The target was a bacterial cyclophilin TM1367-like domain-containing protein: MTKKQIMLDFGGLVLEAELFDTAIAKRFEAHLPYTVSLTQWGEELYGSVGIDLGEENPVPDIPAGGIAYSRRGNYVCIFFGQTPAWPVEHIGRIAGDQWERLVENPGLDAVTIR

The starting binder was a nanobody: AVQLQASGGGFVQPGGSLRLSCAASGFTFSRNVMGWFRQAPGKEREFVSYISGSGYITYYADSVKGRFTISRDNSKNTVYLQMNSLRAEDTATYYCAKIHGPDALYNDGGGVYWGQGTQVTVSS

Structure prediction before any mutation:
């Protein structure tokens, strides 16, 4: 199956990313685009996508640059250093090292995922 | 196992300063939010401050904002709380914490790990 290329558009900052071909990632893809209000928790940004996509294979750790879905809260999660608080679905990744731009860019409060 | 050893408490006069330290082990220190909580006799434990793994993001309870500074040294697995302009109401046992996620700040309890605290007493 072909991975889906997406953009994380924070307004003045746009990062290239991809969604994996996992079951949850495909369900996430099916409802693109999203506009998500974000909260920052350490080196993580997260917000509700408003949809229960279920749960298939939650994992306890997501590498920096990883994109995840948490059924708990129906969150999309963007990790750039922080470890997850609980196991989450690893659904994608930010291309290359572009996620590093998030570490020193506090105050991002919304993302359009498209 | 997560281990957190807070130290640096003591007796101080109002207006004085103290610096608390917390040595941490048992987890990847630089990838975790660290913080401080405190508990006065007869009161519930309350949030004081947290700092992100990189140190780039800090946050303070309103009651301590401008007087306390949180910092960390990832090479020493240590988090600090510099407390200035101390007041009698700052008297409490101070607890270093590994804060698992944002739900822990809202009384979830399941996402905070801490050890024994260090006593801070502000009195004439």
């Amino acid at each position: 199956m072909t991975k889906k290329q997406i953009m994380l558009d924070f307004g003045g900052l746009v990062l290239e990313a991809e969604l994996f071909d996992t079951a949850i990632a495909k369900r996430f893809e099916a409802h693109l685009p999203y506009t998500v209000s974000l909260t920052q928790w350490g080196e993580e940004l997260y917000g509700s996508v408003g949809i229960d996509l279920g749960e298939e294979n939650p994992v306890p750790d997501i590498p920096a640059g990883g994109i995840a879905y948490s059924r708990r809260g129906n969150y999309v999660c963007i990790f750039f250093g922080q470890t997850p608080a609980w196991p989450v679905e690893h659904i994608g990744r930010i291309a290359g090292d572009q996620w590093e731009r998030l570490v020193e860019n506090p105050g991002l409060d919304a993302v359009t995922i498209r | 196992a997560v281990q957190l050893q807070a130290s640096g408490g003591g007796f101080v006069q109002p207006g004085g300063s103290l610096r608390l330290s917390c040595a941490a082990s048992g987890f990847t220190f630089s990838r975790n939010v660290m913080g401080w909580f405190r508990q006065a006799p007869g009161k519930e434990r309350e949030f004081v401050s947290y700092i992100s793994g990189s140190g780039y993001i800090t946050y303070y309870a309103d009651s301590v904002k401008g007087r306390f500074t949180i910092s960390r040294d990832n090479s020493k697995n240590t988090v600090y709380l510099q407390m200035n302009s101390l007041r009698a109401e700052d008297t409490a046992t101070y607890y270093c914490a590994k804060i698992h996620g944002p739900d822990a700040l809202y009384n979830d309890g399941g996402g905070v790990y801490w050890g024994q605290g260090t006593q801070v007493t502000v009195s004439s």

Numbering runs sequentially along each chain and follows no antibody scheme. All structures and binding outcomes here were predicted by computation, and none was measured.

The site centred on the target's W41, a strand tryptophan surrounded by the binder's V33, Y50, I99, P102 and L105. The binder's CDR1 loop met the target around G81 and T83, while CDR2 hydrogen-bonded to target E43 and reached E104 and P106. Each mutant was built on and compared with the best design so far, called the parent sequence.

## Mutant 1: V33I+G101Y

Carrying V33I+G101Y, the binder was predicted to bind worse than the parent sequence. Binder V33 had rested against target W41, which G101 only grazed. Both substitutions added bulk near that ring, but the mutant could not be placed reliably, so the cause remained unclear.

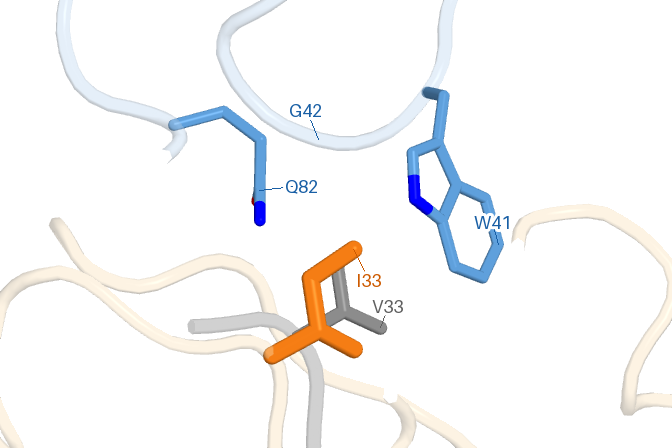
V33I beside target W41, G42 and Q82, with the old side chain gray, the new one orange and target residues blue. These views use one predicted model apiece and draw its polar contacts as dashes; some don't hold up in repeat predictions, and the text doesn't count them.

## Mutant 2: N32G+D103E

For N32G+D103E, the modelled interface bound far worse. Binder N32 had hydrogen-bonded to target T83, whereas D103 had no stable partner. No dependable structure emerged, but glycine lacks the bonding amide and loosens the backbone, making N32G the likelier cause.

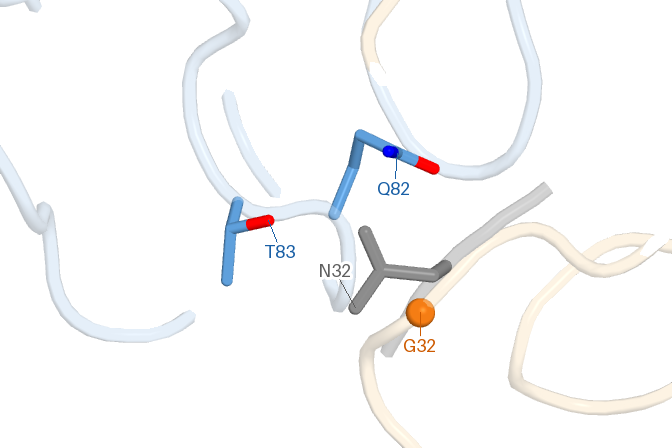
N32G beside target Q82 and T83.

## Mutant 3: S52L+I99L

The S52L+I99L mutant was predicted to engage the target far less strongly than the parent sequence. Binder S52 had lain against target G42 and hydrogen-bonded to E43, while I99 touched W41. Leucine cannot replace serine's hydroxyl and may have crowded that loop, although the new geometry was uncertain.

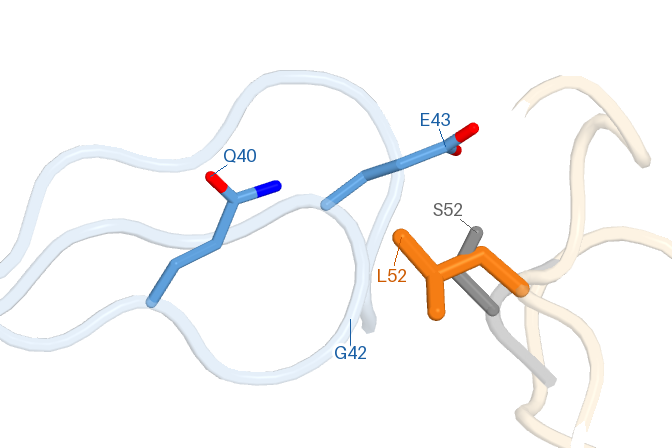
S52L beside target Q40, G42 and E43.

## Mutant 4: S52D+Y56H

With S52D+Y56H, computed binding was greatly impaired. No reliable arrangement was found, but aspartate would put a negative charge beside target E43, where serine had made a hydrogen bond. Histidine would also offer less surface than binder Y56 had laid against target E104 and P106.

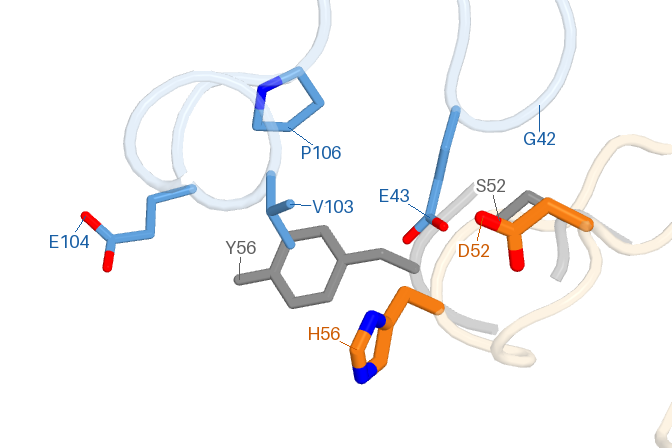
S52D+Y56H beside target G42, E43, E104 and P106.

## Mutant 5: P102F+L105R

For P102F+L105R, the interface was expected to bind worse. Binder P102 had fitted against target W41 and Y46, and L105 against W41. The mutant's contacts were unresolved; losing proline's rigidity or bringing charge to this aromatic patch could each have hurt.

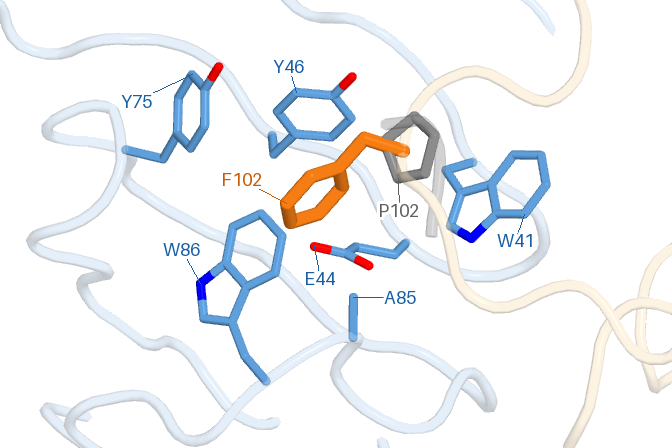
P102F among target W41, Y46, Y75 and W86.

## Mutant 6: P102F+D103V

The P102F+D103V mutant engaged the target less strongly in the prediction, and its placement was uncertain. Binder D103 had held no lasting contact, so suspicion fell on the substitution shared with mutant 5. Compact proline may suit target W41 and Y46 better, though P102F was never tested alone.

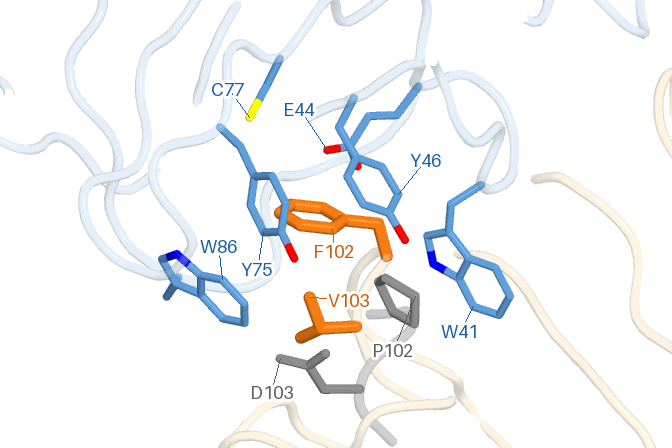
P102F+D103V near target W41, E44, Y46 and W86.

## Mutant 7: N32T+Y56H

Carrying N32T+Y56H, the binder was severely impaired in predicted binding and had no well-defined position. Threonine may be too short to reproduce the bond from binder N32 to target T83, and histidine again replaced the larger ring beside target E104 and P106.

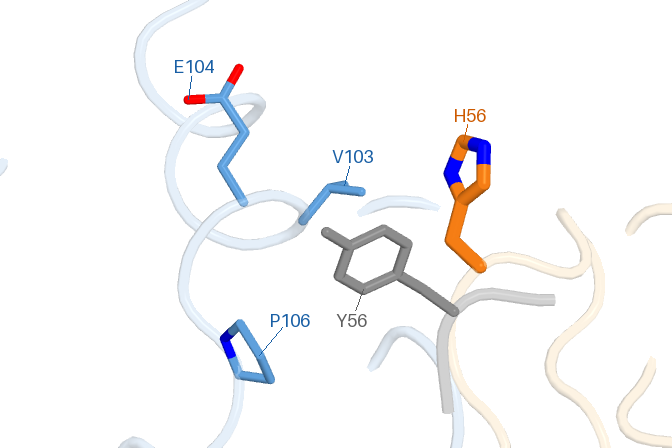
Y56H beside target V103, E104 and P106.

## Mutant 8: Y56R+I99V

For Y56R+I99V, the computed interface bound worse. Arginine might have paired with target E104, which binder Y56 had touched, but no trustworthy structure supported this. Valine, a carbon smaller than isoleucine, may have covered target W41 less well.

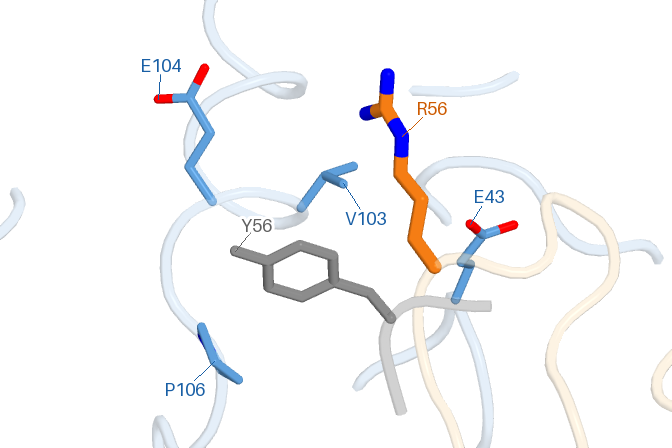
Y56R near target E43, E104 and P106.

## Mutant 9: H100L+G101W

The H100L+G101W mutant was predicted to engage the target far more strongly, and it replaced the starting design as the parent sequence. Binder H100 and G101 had only brushed the surface. Now the L100 backbone hydrogen-bonded to target W41, and W101 lay against target A85 and W86. Binder R31 also gained a bond to the backbone of target Q82. The broad indole ring plausibly covered surface that glycine had left bare, though the substitutions were not separated.

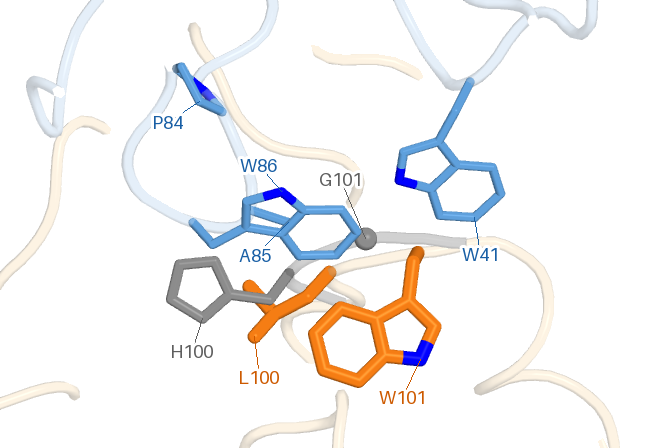
H100L+G101W beside target W41, P84, A85 and W86.

## Mutant 10: R31Y+G53L

With R31Y+G53L, modelled binding fell far below that of the parent sequence. Binder R31 had formed a salt bridge with target D61 and bonded to nearby backbone, while the G53 backbone bonded to target E43. The mutant could not be positioned with confidence; lost polar contacts or crowding by leucine were possible causes.

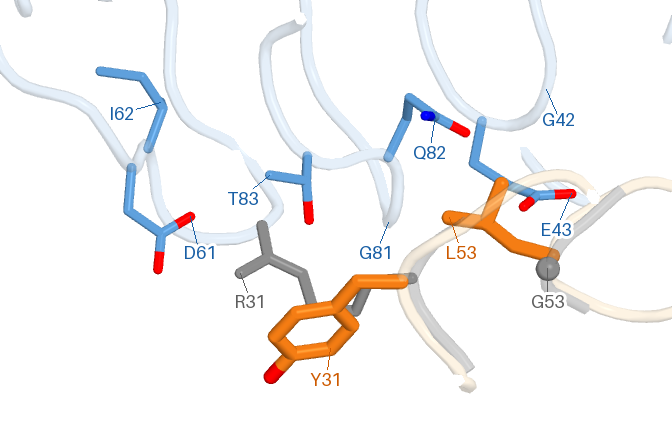
R31Y+G53L laid onto the earlier design's pose, near target E43, D61, G81 and T83.

## Mutant 11: G53N+Y56K

For G53N+Y56K, the predicted interface bound far worse, with no settled geometry. A side chain at binder position 53 may have disturbed the backbone's approach to target E43. Lysine, although opposite in charge to target E104, lacked the flat ring that had rested there.

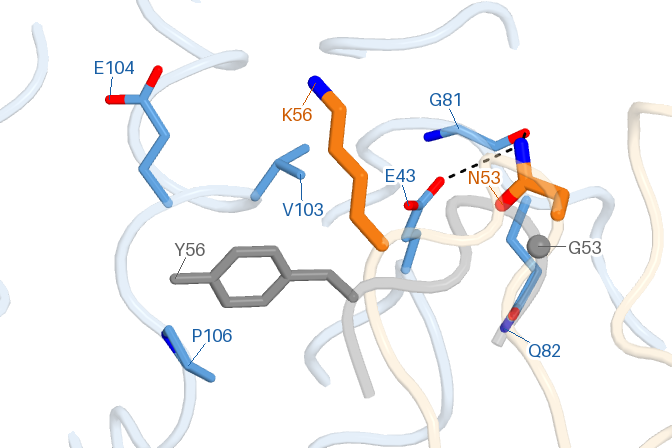
G53N+Y56K near target E43, Q82, E104 and P106.

## Mutant 12: S52Y+G53K

The S52Y+G53K mutant was expected to engage the target far less strongly. Large residues replaced small ones that had both hydrogen-bonded to target E43. The new contacts could not be established, but the result suggested little spare room at this part of CDR2.

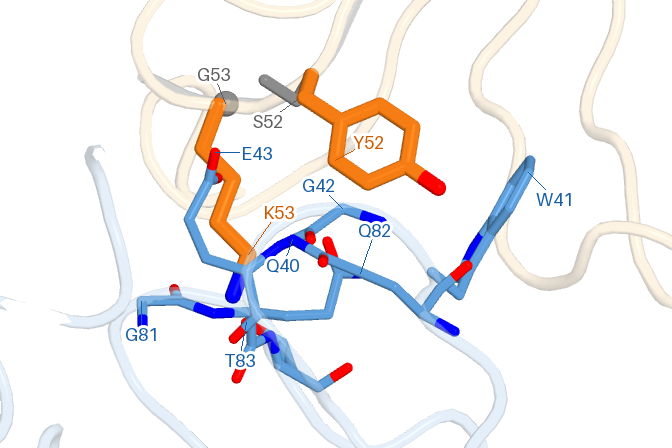
S52Y+G53K laid onto the earlier design's pose, near target G42, E43 and Q82.

## Mutant 13: V33T+S54Y

Carrying V33T+S54Y, the binder was greatly impaired in computed binding. Binder T33 still touched target W41 and added a hydrogen bond to Q82, while binder R31 lost its bond to that residue's backbone. Binder Y54 reached target V103 and kept the backbone bond to E43, but serine's side-chain bond was gone. That loss, or a polar group beside W41, may have outweighed the new contacts.

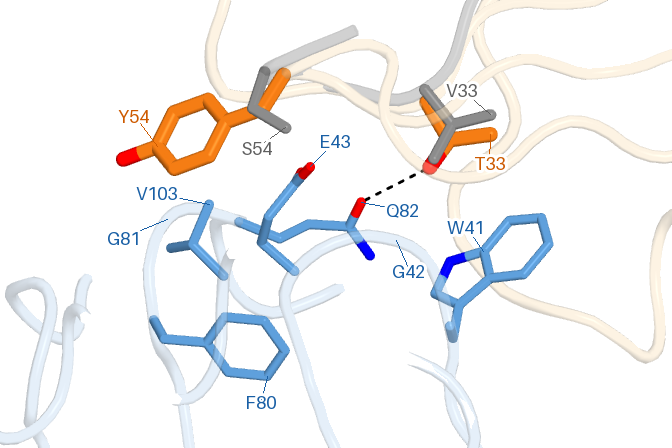
V33T+S54Y beside target W41, E43, Q82 and V103.

## Mutant 14: R31E+Y50F

For R31E+Y50F, the modelled interface bound better, and this became the parent sequence. Binder E31 gave up arginine's salt bridge to target D61, but lay against G81 and Q82 and added a side-chain hydrogen bond to T83. Binder F50 kept an aromatic ring against target W41. The salt bridge was evidently dispensable, although the contacts did not clearly explain the gain.

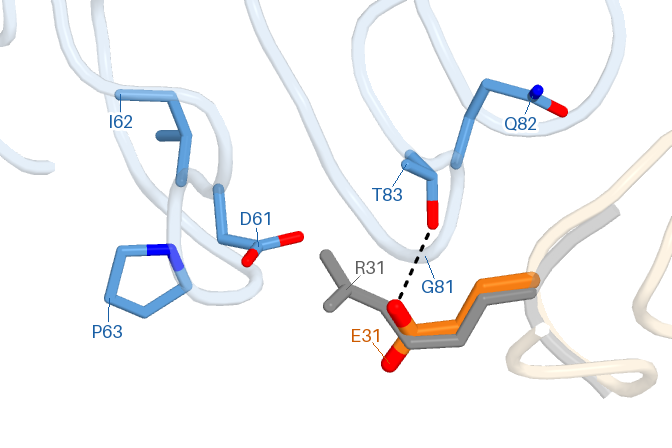
R31E near target D61, G81, Q82 and T83.

## Mutant 15: S30N+I99L

The S30N+I99L mutant was predicted to engage the target less strongly than the parent sequence. Binder position 30 only skimmed target G81 either way. Binder L99 still touched target W41 but lost the backbone hydrogen bond that I99 made to it, and L105 lost contact with that ring. Isoleucine's branching near the backbone may help shape CDR3.

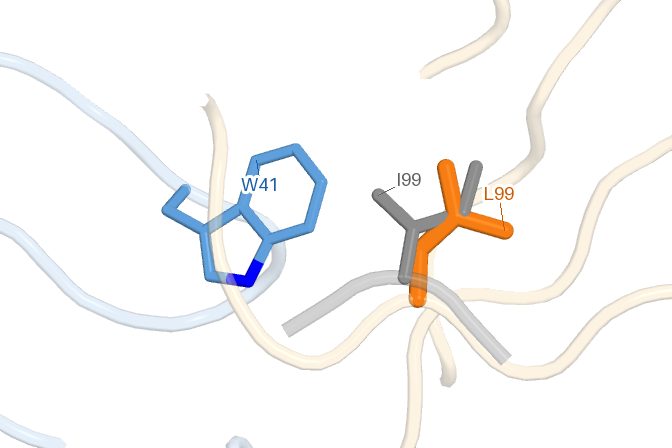
I99L beside target W41.

## Mutant 16: E31R+I99V

With E31R+I99V, predicted binding was impaired. Binder R31 recovered the salt bridge to target D61 but lacked glutamate's side-chain bond to T83. As in mutant 15, target W41 lost both the backbone bond from binder position 99 and its contact with L105. Either substitution could have been responsible.

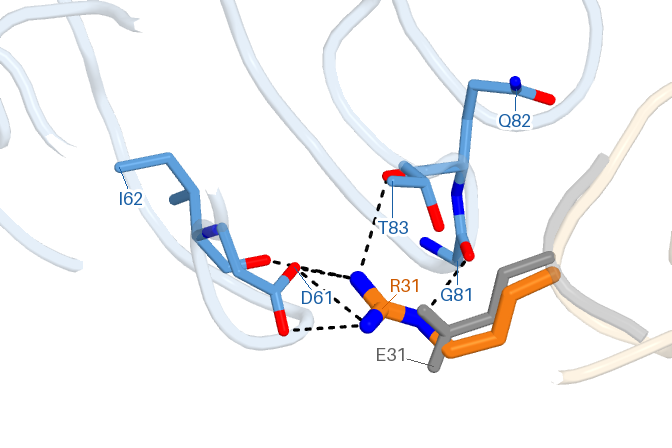
E31R near target D61, I62, G81 and T83.

## Mutant 17: Y56A+L105M

For Y56A+L105M, the computed interface bound far worse. Binder A56 no longer reached target E104 and scarcely met E43, while M105 did not maintain leucine's contact with W41. Removing the tyrosine ring was a plausible cause, in keeping with the other mutants at position 56.

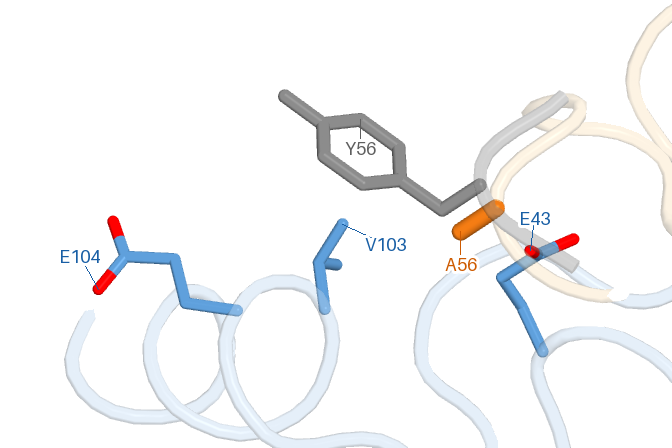
Y56A near target E43, V103 and E104.

## Mutant 18: F50Y+G111L

The F50Y+G111L mutant was predicted to engage the target more strongly and became the parent sequence. The restored binder Y50 stayed against target W41, and L111 only grazed target R72, which explained little. Elsewhere, binder L100 gained contact with target A85, and W101 with W41 and Y46, while L105 left W41. The benefit may have come indirectly, from CDR3 settling differently.

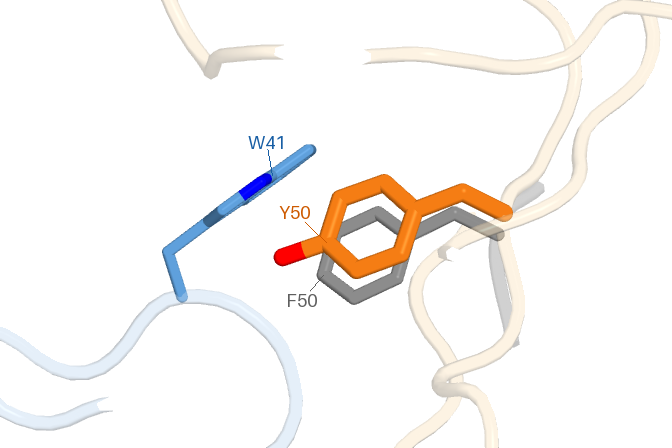
F50Y beside target W41.

## What the target wants

The best design was mutant 18, which differed from the start by R31E+H100L+G101W+G111L. It had a confidently modelled interface and was predicted to bind far better than the start: AVQLQASGGGFVQPGGSLRLSCAASGFTFSENVMGWFRQAPGKEREFVSYISGSGYITYYADSVKGRFTISRDNSKNTVYLQMNSLRAEDTATYYCAKILWPDALYNDGGLVYWGQGTQVTVSS

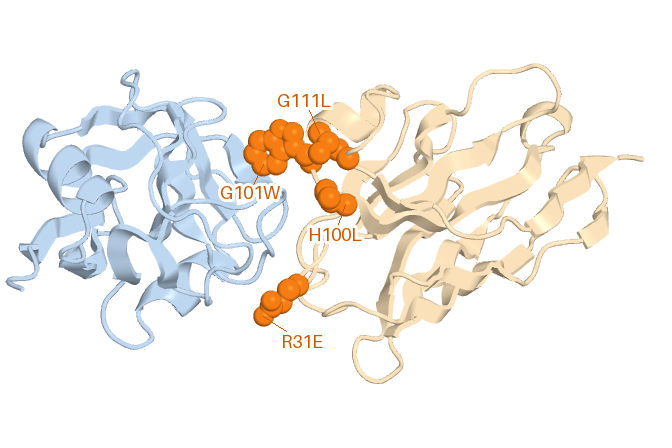
The whole final complex, with the target pale blue, the binder pale orange and side chains that differ from the start as orange spheres.

The predictions favored a largely nonpolar collar around target W41, built from binder V33, I99, P102 and an aromatic ring at 50. The large gain came with L100 and W101 together, the tryptophan ultimately touching target W41, Y46, Y75, A85 and W86. At target E43, they favored the small hydrogen-bonding residues S52, G53 and S54, with the Y56 ring alongside on target E104 and P106. Near target T83, they favored keeping binder N32 and accepted glutamate at 31.

The predictions argued against bulk at binder positions 52 to 54, a negative charge at 52, and replacing N32, V33, Y56, I99 or P102. Because every mutant carried paired substitutions, these preferences for single positions remain inferences.